The target is the eukaryotic H/ACA ribonucleoprotein complex subunit 2: MKINEPNPKAYPLAPKELETELYNLIQAAIKQGQIRRGANEAAKALNKGRAEIIVLAADTEPIEIVLHLPLLCEDKNIPFVFVNSRSALGRACGVTRSVIALAITTDDRSPLEKQILKIRDAIEQIPI

The starting design is a 70-residue helical minibinder: SEAEKAERIARKLIPIGDRLVELMENGEVTRDIVFAVRYTKAMLRGLGADRDAERILERFRRVLEAVAAQ

Predicted starting complex, target first:
């Protein structure tokens, strides 16, 4: 019996191809200064209108500590998505500790604009 | 309408807040849960769900008072 099955409340979960693209985007966003790590920092970015994408870890325990973020995203019309592992999310950010949530932020002159738009579209196309 | 959207989001948020406070009542008082409760309460107030926000706050305070009394 698998102990670490994805939490059913962690919806939508990124397909494998999108998850890889997300990690690549996160690594690039770190270099551009376009990341806010942590649930509190992600919420701040959303409230200030600076968030482009919210990424959450599906293996967060307890999951309820991040569940206000999808609702805030719905309120602000910002795409959000879950990835499988908080450890992998932390590694994508270049830190050794787990990351349960982050915001990829807007920047008017960033070379990442096209990649961000592509991934926003991919998130919105995830089947219900 | 904006009022209907706020009510819909609040309806979904209330059980999340209740679950977070329940975890605290059962002894799980971590920094992440405390922050999530505070943020959830603030969201509920901003959405016009003041009674639910105050109910969650009262339970939160009771847990913190019980911990302080130990």
């Amino acid at each position: 019996m698998k102990i670490n099955e994805p939490n059913p409340k962690a919806y939508p979960l990124a397909p494998k191809e999108l998850e890889t693209e997300l990690y690549n985007l996160i690594q690039a966003a770190i270099k551009q200064g376009q990341i806010r790590r942590g649930a509190n920092e992600a919420a701040k970015a959303l409230n200030k209108g600076r968030a482009e994408i919210i990424v959450l870890a599906a293996d967060t325990e307890p999951i309820e500590i991040v569940l206000h973020l999808p609702l805030l995203c719905e309120d602000k019309n910002i795409p959000f998505v879950f990835v499988n592992s908080r450890s992998a999310l932390g590694r994508a950010c270049g830190v050794t500790r787990s990351v349960i949530a982050l915001a990829i932020t807007t920047d008017d002159r960033s070379p990442l604009e096209k990649q961000i738009l592509k991934i926003r579209d991919a998130i919105e196309q995830i089947p219900i | 309408s904006e009022a209907e959207k706020a009510e819909r989001i609040a309806r979904k948020l209330i059980p999340i807040g209740d679950r977070l406070v329940e975890l605290m009542e059962n002894g799980e008082v971590t920094r992440d849960i405390v922050f999530a409760v505070r943020y959830t309460k603030a969201m509920l107030r901003g959405l016009g769900a003041d009674r639910d926000a105050e109910r969650i706050l009262e339970r939160f305070r009771r847990v913190l008072e019980a911990v302080a009394a130990q």

The site centres on a helical stretch of the target, where H68 and the hydrophobic I65, L67, L71 and L72 lie between acidic E64 at one end and E74 and D75 at the other. Target N40 and the loop residues P62 and I100 border it. All structures and outcomes here are computed, so experiments might tell a different story. Each step is compared with the baseline, the best design so far.

Q: In binder helix 1, we change I to V at position 9, R to P at 19 and L to M at 20. I9 touches target D75, R19 target E64, and L20 target E64 and I65. Does this compromise predicted binding?

A: Yes, severely. No reliable bound arrangement emerges. Proline may disrupt the helix, though the three changes cannot be separated.

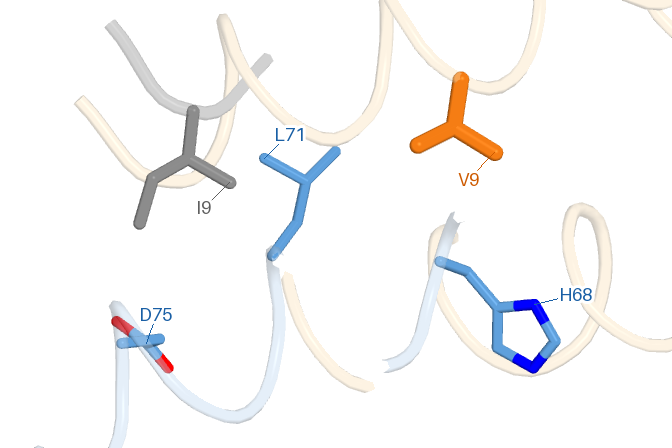
I to V at position 9, overlaid on the earlier pose near target H68, L71 and D75, with the old side chain gray, the new orange and target residues blue. These views use one predicted model apiece and draw its polar contacts as dashes; some don't hold up in repeat predictions, and the text doesn't count them.

Q: True or false: I to R at position 9 alone, against target D75, weakens predicted binding.

A: True, it becomes far weaker. R9 forms a salt bridge with target D75, but binder K5 loses its hold on that residue, backbone hydrogen bond included. The long arginine may unsettle its neighbours, costing more than the charge pair earns.

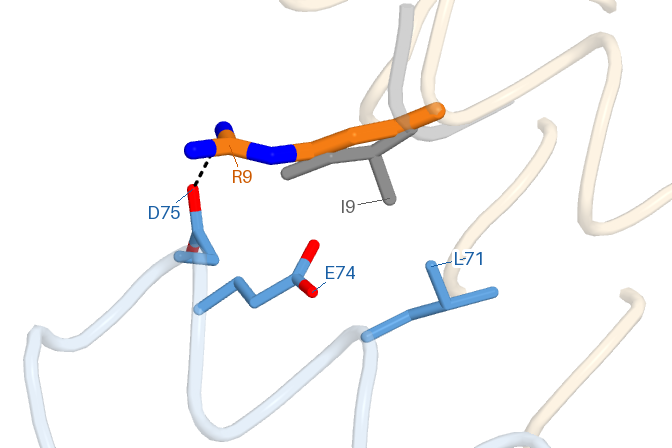
I to R at position 9, with target L71, E74 and D75.

Q: Binder L23, in helix 1, rests on target P62. True or false: with L to R at position 23, predicted binding falls below the baseline.

A: True, far below. R23 still meets target P62, and binder R19 pairs with target E64 but also nears the positive target K9. Extra positive charge may suit this end poorly.

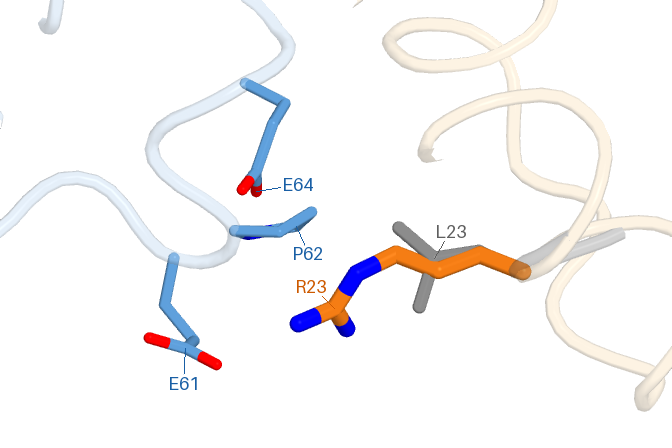
L to R at position 23, with target E61, P62 and E64.

Q: Binder F35, in helix 2, has no lasting target contact. Might you tell me whether F to N at position 35 weakens predicted binding?

A: Not weaker; stronger, in fact, and this becomes the baseline. N35 only grazes target N40. Perhaps a small polar group suits this edge better than an unused aromatic ring.

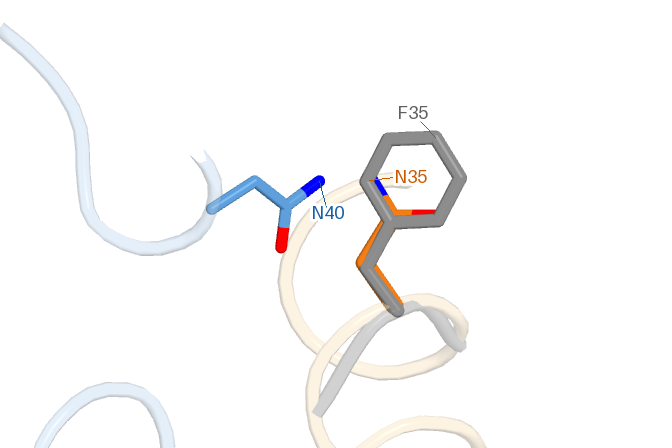
F to N at position 35, with target N40.

Q: Binder loop residue E28 just brushes target P62. Does E to M at position 28 compromise modelled binding?

A: No, it roughly matches the baseline, which stays. M28 settles against target P62, while binder Y39 trades target N47 and L72 for N40. Gains and losses may cancel.

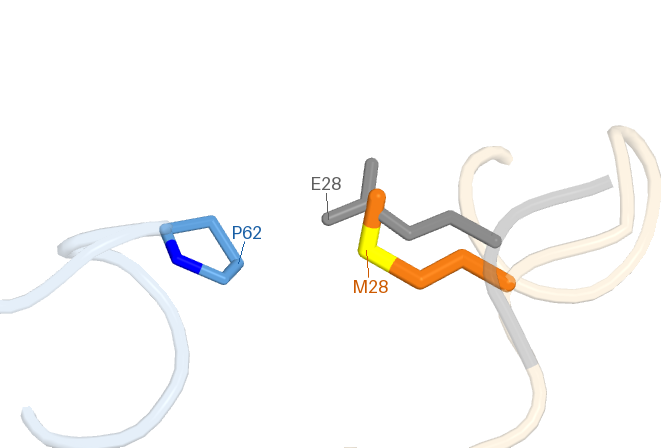
E to M at position 28, with target P62.

Q: Take L to N at position 20, Y to L at 39 and M to S at 43. Binder L20 covers target E64 and I65. In helix 2, Y39 touches target A43, H68 and L72 and hydrogen-bonds to N47, while binder M43 meets target H68, L71 and L72. True or false: predicted binding weakens.

A: True, greatly. N20 hydrogen-bonds to the backbone of target E64 but leaves I65, L39 keeps only target A43 and H68, and S43 scarcely reaches target L72. Lost hydrophobic coverage is a likely cause, though no single change can be blamed.

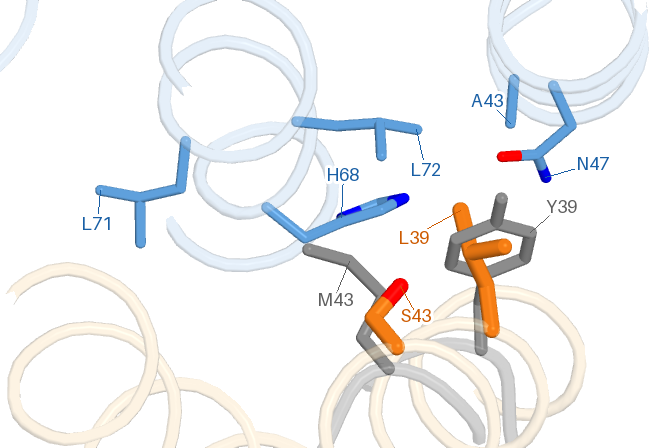
Y to L at position 39 and M to S at 43, with target A43, N47, H68, L71 and L72.

Q: Now take L to Y at position 23, Y to K at 39 and K to A at 41. L23 touches target P62, Y39 has the contacts just described, and K41 has no steady partner. True or false: the design is no longer expected to bind as well.

A: False; it is predicted to bind better, and all three changes carry forward. Y23 keeps target P62 and adds packing and a hydrogen bond with E64. K39 meets target N40, and A41 stays off the interface. Tyrosine's ring and hydroxyl plausibly help, but this step does not isolate them.

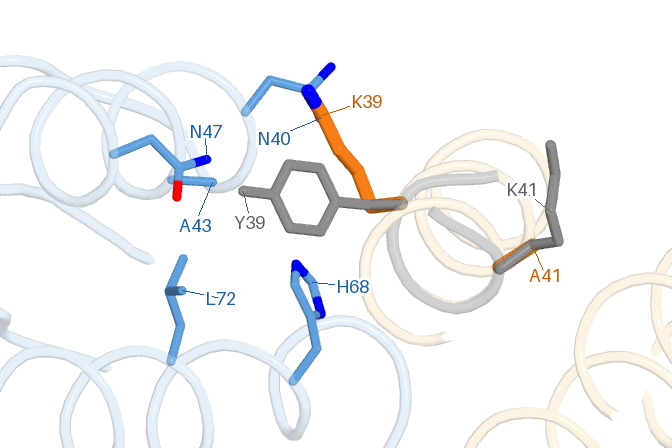
Y to K at position 39 and K to A at 41, with target N40, A43, N47, H68 and L72.

Q: Binder N26, in helix 1, makes no regular target contact. I wonder, does N to Q at position 26 weaken predicted binding?

A: Not weaker, just about equivalent, so the baseline stands. Q26 is a similar amide and likewise finds no partner.

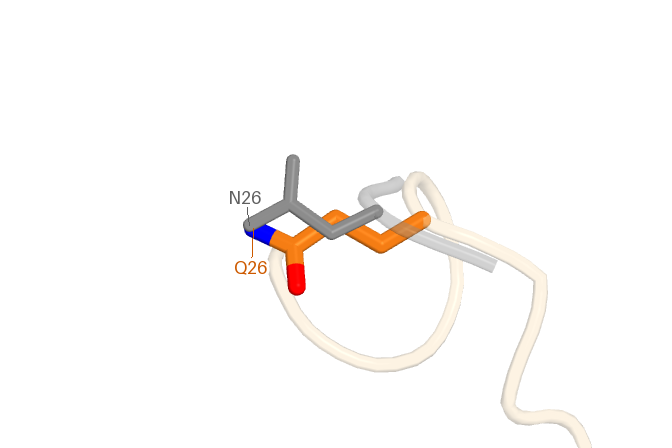
N to Q at position 26, with no target residue close enough to draw.

Q: Binder G17, also in helix 1, does not engage the target. Does G to L at position 17 compromise computed binding?

A: No, it comes out about level and is not kept. L17 does not engage the target either, which probably explains the tolerance.

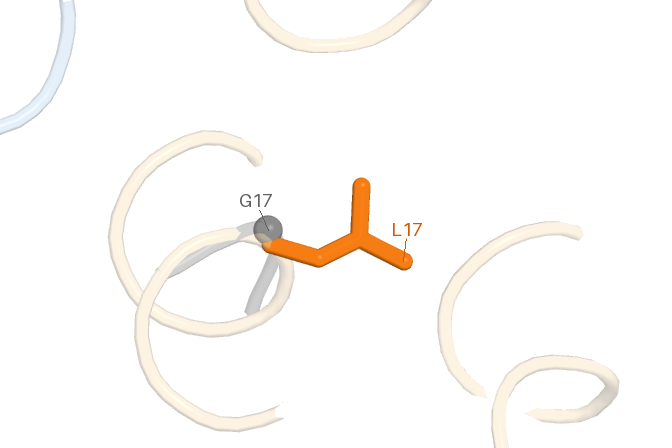
G to L at position 17, with no target residue in drawing range.

Q: Binder L13 lies on target H68 and L71, while in helix 2, D32 meets target I65 and I33 target P62. True or false: L to Y at position 13, D to A at 32 and I to F at 33 weaken predicted binding.

A: True, by a wide margin. The binder can no longer be placed with confidence. The larger rings may crowd closely fitted positions, but individual effects are unknown.

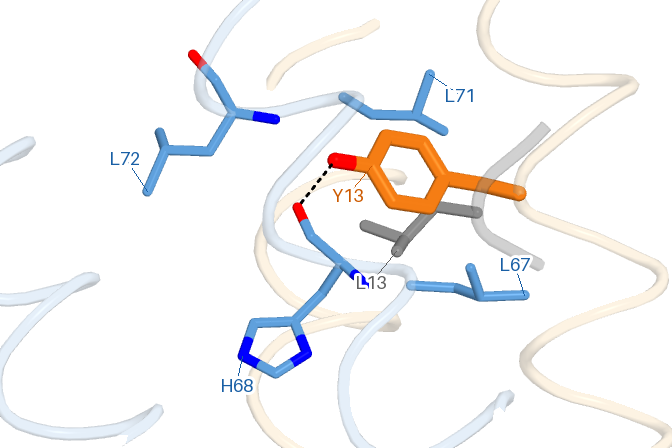
L to Y at position 13, with target L67, H68, L71 and L72.

Q: Binder K39 leans on target N40. True or false: with K to A at position 39, modelled binding falls short of the baseline.

A: False; it improves, giving a new baseline. A39 sits against target H68, binder M43 gains target L71, and binder I9 gains target E74. A small, uncharged side chain probably lets the helices settle closer.

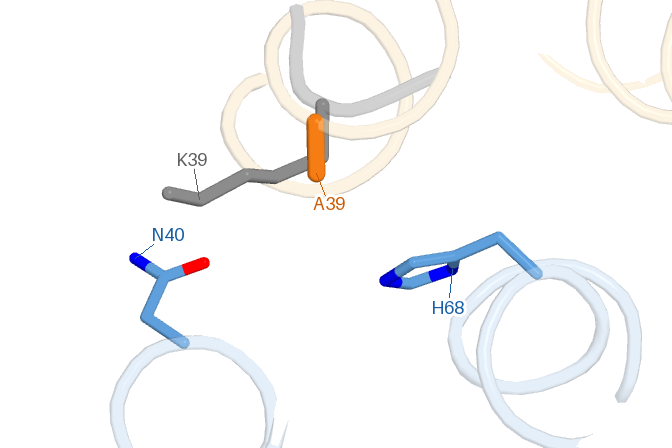
K to A at position 39, with target N40 and H68.

Q: Binder F60 sits in helix 3, off the interface. Could you tell me whether F to A at position 60 weakens predicted binding?

A: Not weaker, much the same, and we keep F60. A60 also lacks target contact, although this says little about effects on the binder's own stability.

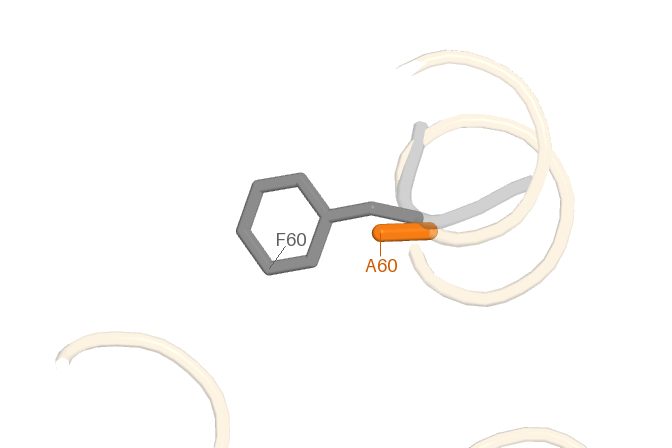
F to A at position 60, with no target residue near enough to show.

Q: Binder K12, in helix 1, touches target L71 and forms a salt bridge with E74. Does K to E at position 12 compromise predicted binding?

A: No, it about matches the baseline, which is retained. E12 gives up the bridge but still touches target L71, suggesting that this charge pair contributes little.

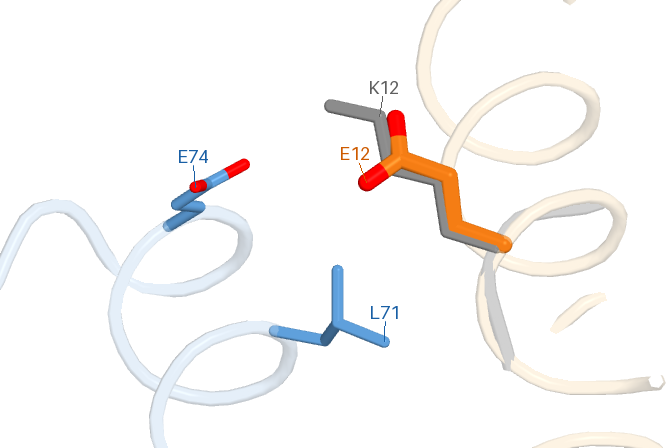
K to E at position 12, with target L71 and E74.

Q: Binder I9 contacts target E74 and D75, L13 covers target H68 and L71, and N35 skims target N40. True or false: I to N at position 9, L to I at 13 and N to H at 35 weaken computed binding.

A: True, sharply. N9 hardly reaches target D75, I13 only grazes target L71, and H35 has no steady partner. Binder K5 also loses its hydrogen bonds to the target backbone. This end of helix 1 seems to loosen, though we cannot say which change is responsible.

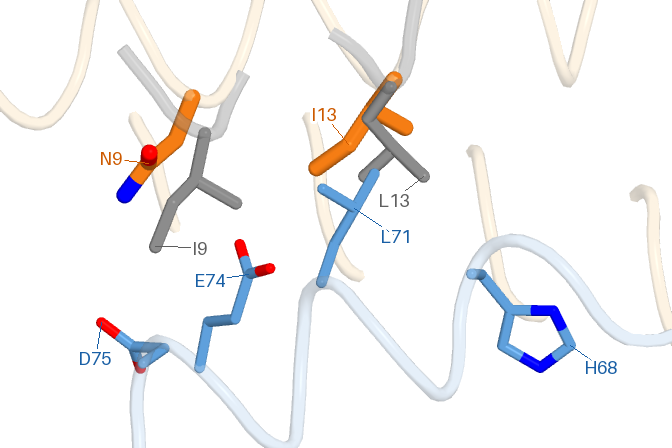
I to N at position 9 and L to I at 13, with target H68, L71, E74 and D75.

Q: Combine K to E at position 12, P to E at 15 and F to A at 60. Of the old residues, only K12 contacts the target, at L71 and E74. True or false: predicted binding drops.

A: False; it holds about steady, and the baseline stays. E12 keeps target L71, while E15 and A60 remain uninvolved. Binder K5 shifts from target D75 to E74, and binder R19 pairs with target E64, apparently an even trade.

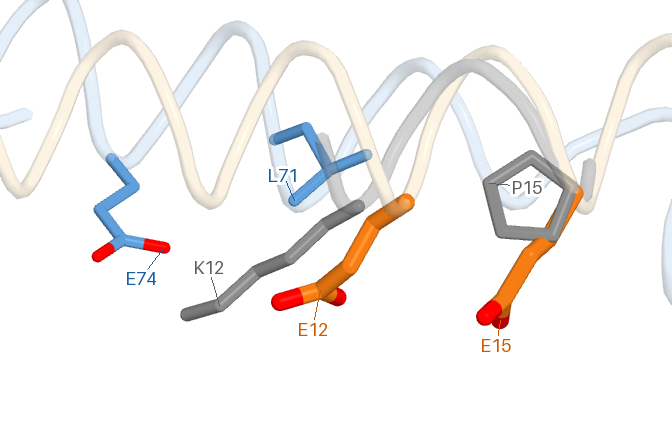
K to E at position 12 and P to E at 15, with target L71 and E74.

Q: Binder D32 lies against target I65. Would you say that D to L at position 32 weakens predicted binding?

A: Not weaker, merely comparable, so D32 remains. L32 touches target I65 and I100, and binder I33 also reaches I65. The contacts do not explain why this extra packing brings no gain.

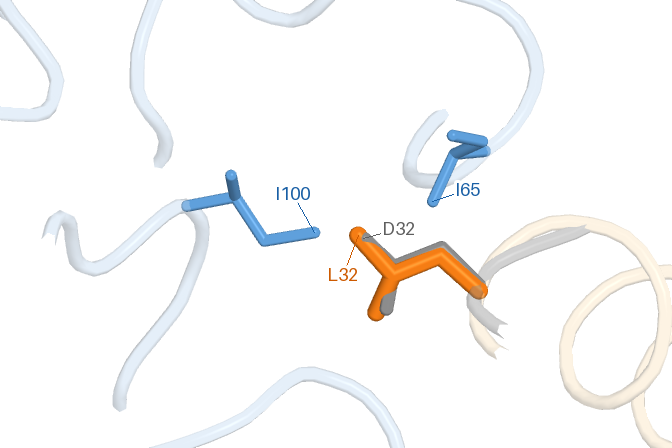
D to L at position 32, with target I65 and I100.

Q: Binder I16, in helix 1, rests on target L67. Does I to M at position 16 compromise modelled binding?

A: Yes, heavily. M16 reaches target L67 and L71. Binder K12 loses its salt bridge, but that loss is tolerated in other steps. Perhaps branched isoleucine fits more firmly than flexible methionine.

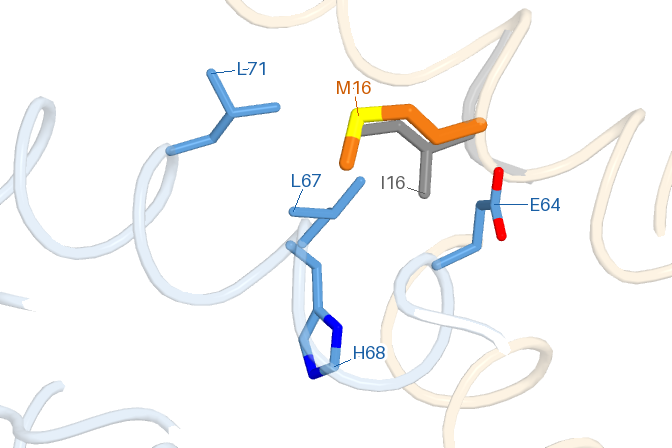
I to M at position 16, with target E64, L67, H68 and L71.

The best design of the series carries L to Y at position 23, F to N at 35, Y to A at 39 and K to A at 41: SEAEKAERIARKLIPIGDRLVEYMENGEVTRDIVNAVRATAAMLRGLGADRDAERILERFRRVLEAVAAQ

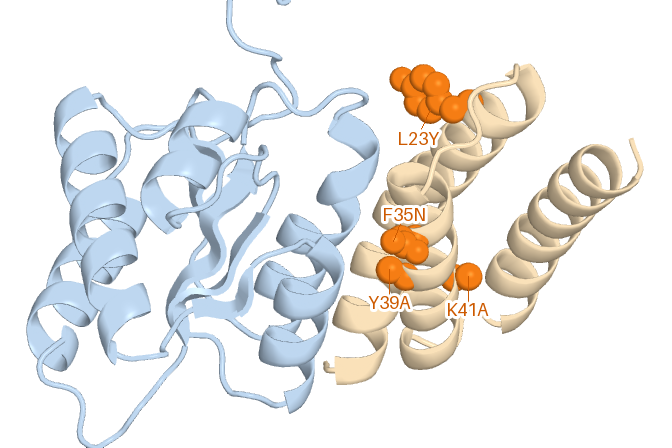
The final complex, with the target pale blue, the binder pale orange and side chains that differ from the start as orange spheres.

This design is predicted to bind far better than the start, with a confidently modelled interface. Along helix 1, the predictions favor closely fitted hydrophobic side chains: I9 against target E74 and D75, L13 on target H68 and L71, I16 on target L67, and L20 on target E64 and I65. Hydrogen bonds flank that row, from binder K5 to the backbone of target E74 and D75, and from binder Y23 to target E64.

Along helix 2, they favor a small residue at 39 and a small polar one at 35, with I33 on target P62, A36 on target I65, and M43 spanning target H68, L71 and L72. Support for L13, L20, Y23, I33 and M43 comes only from combined changes, and K5 and A36 are never varied.

The predictions disfavor arginine at binder positions 9 or 23 and methionine at 16. Less certainly, they disfavor proline at 19, aromatic rings at 13 and 33, and short polar residues at 9, 20 and 43. In these models, a side chain's fit appears to matter more than an added salt bridge or an extra contact.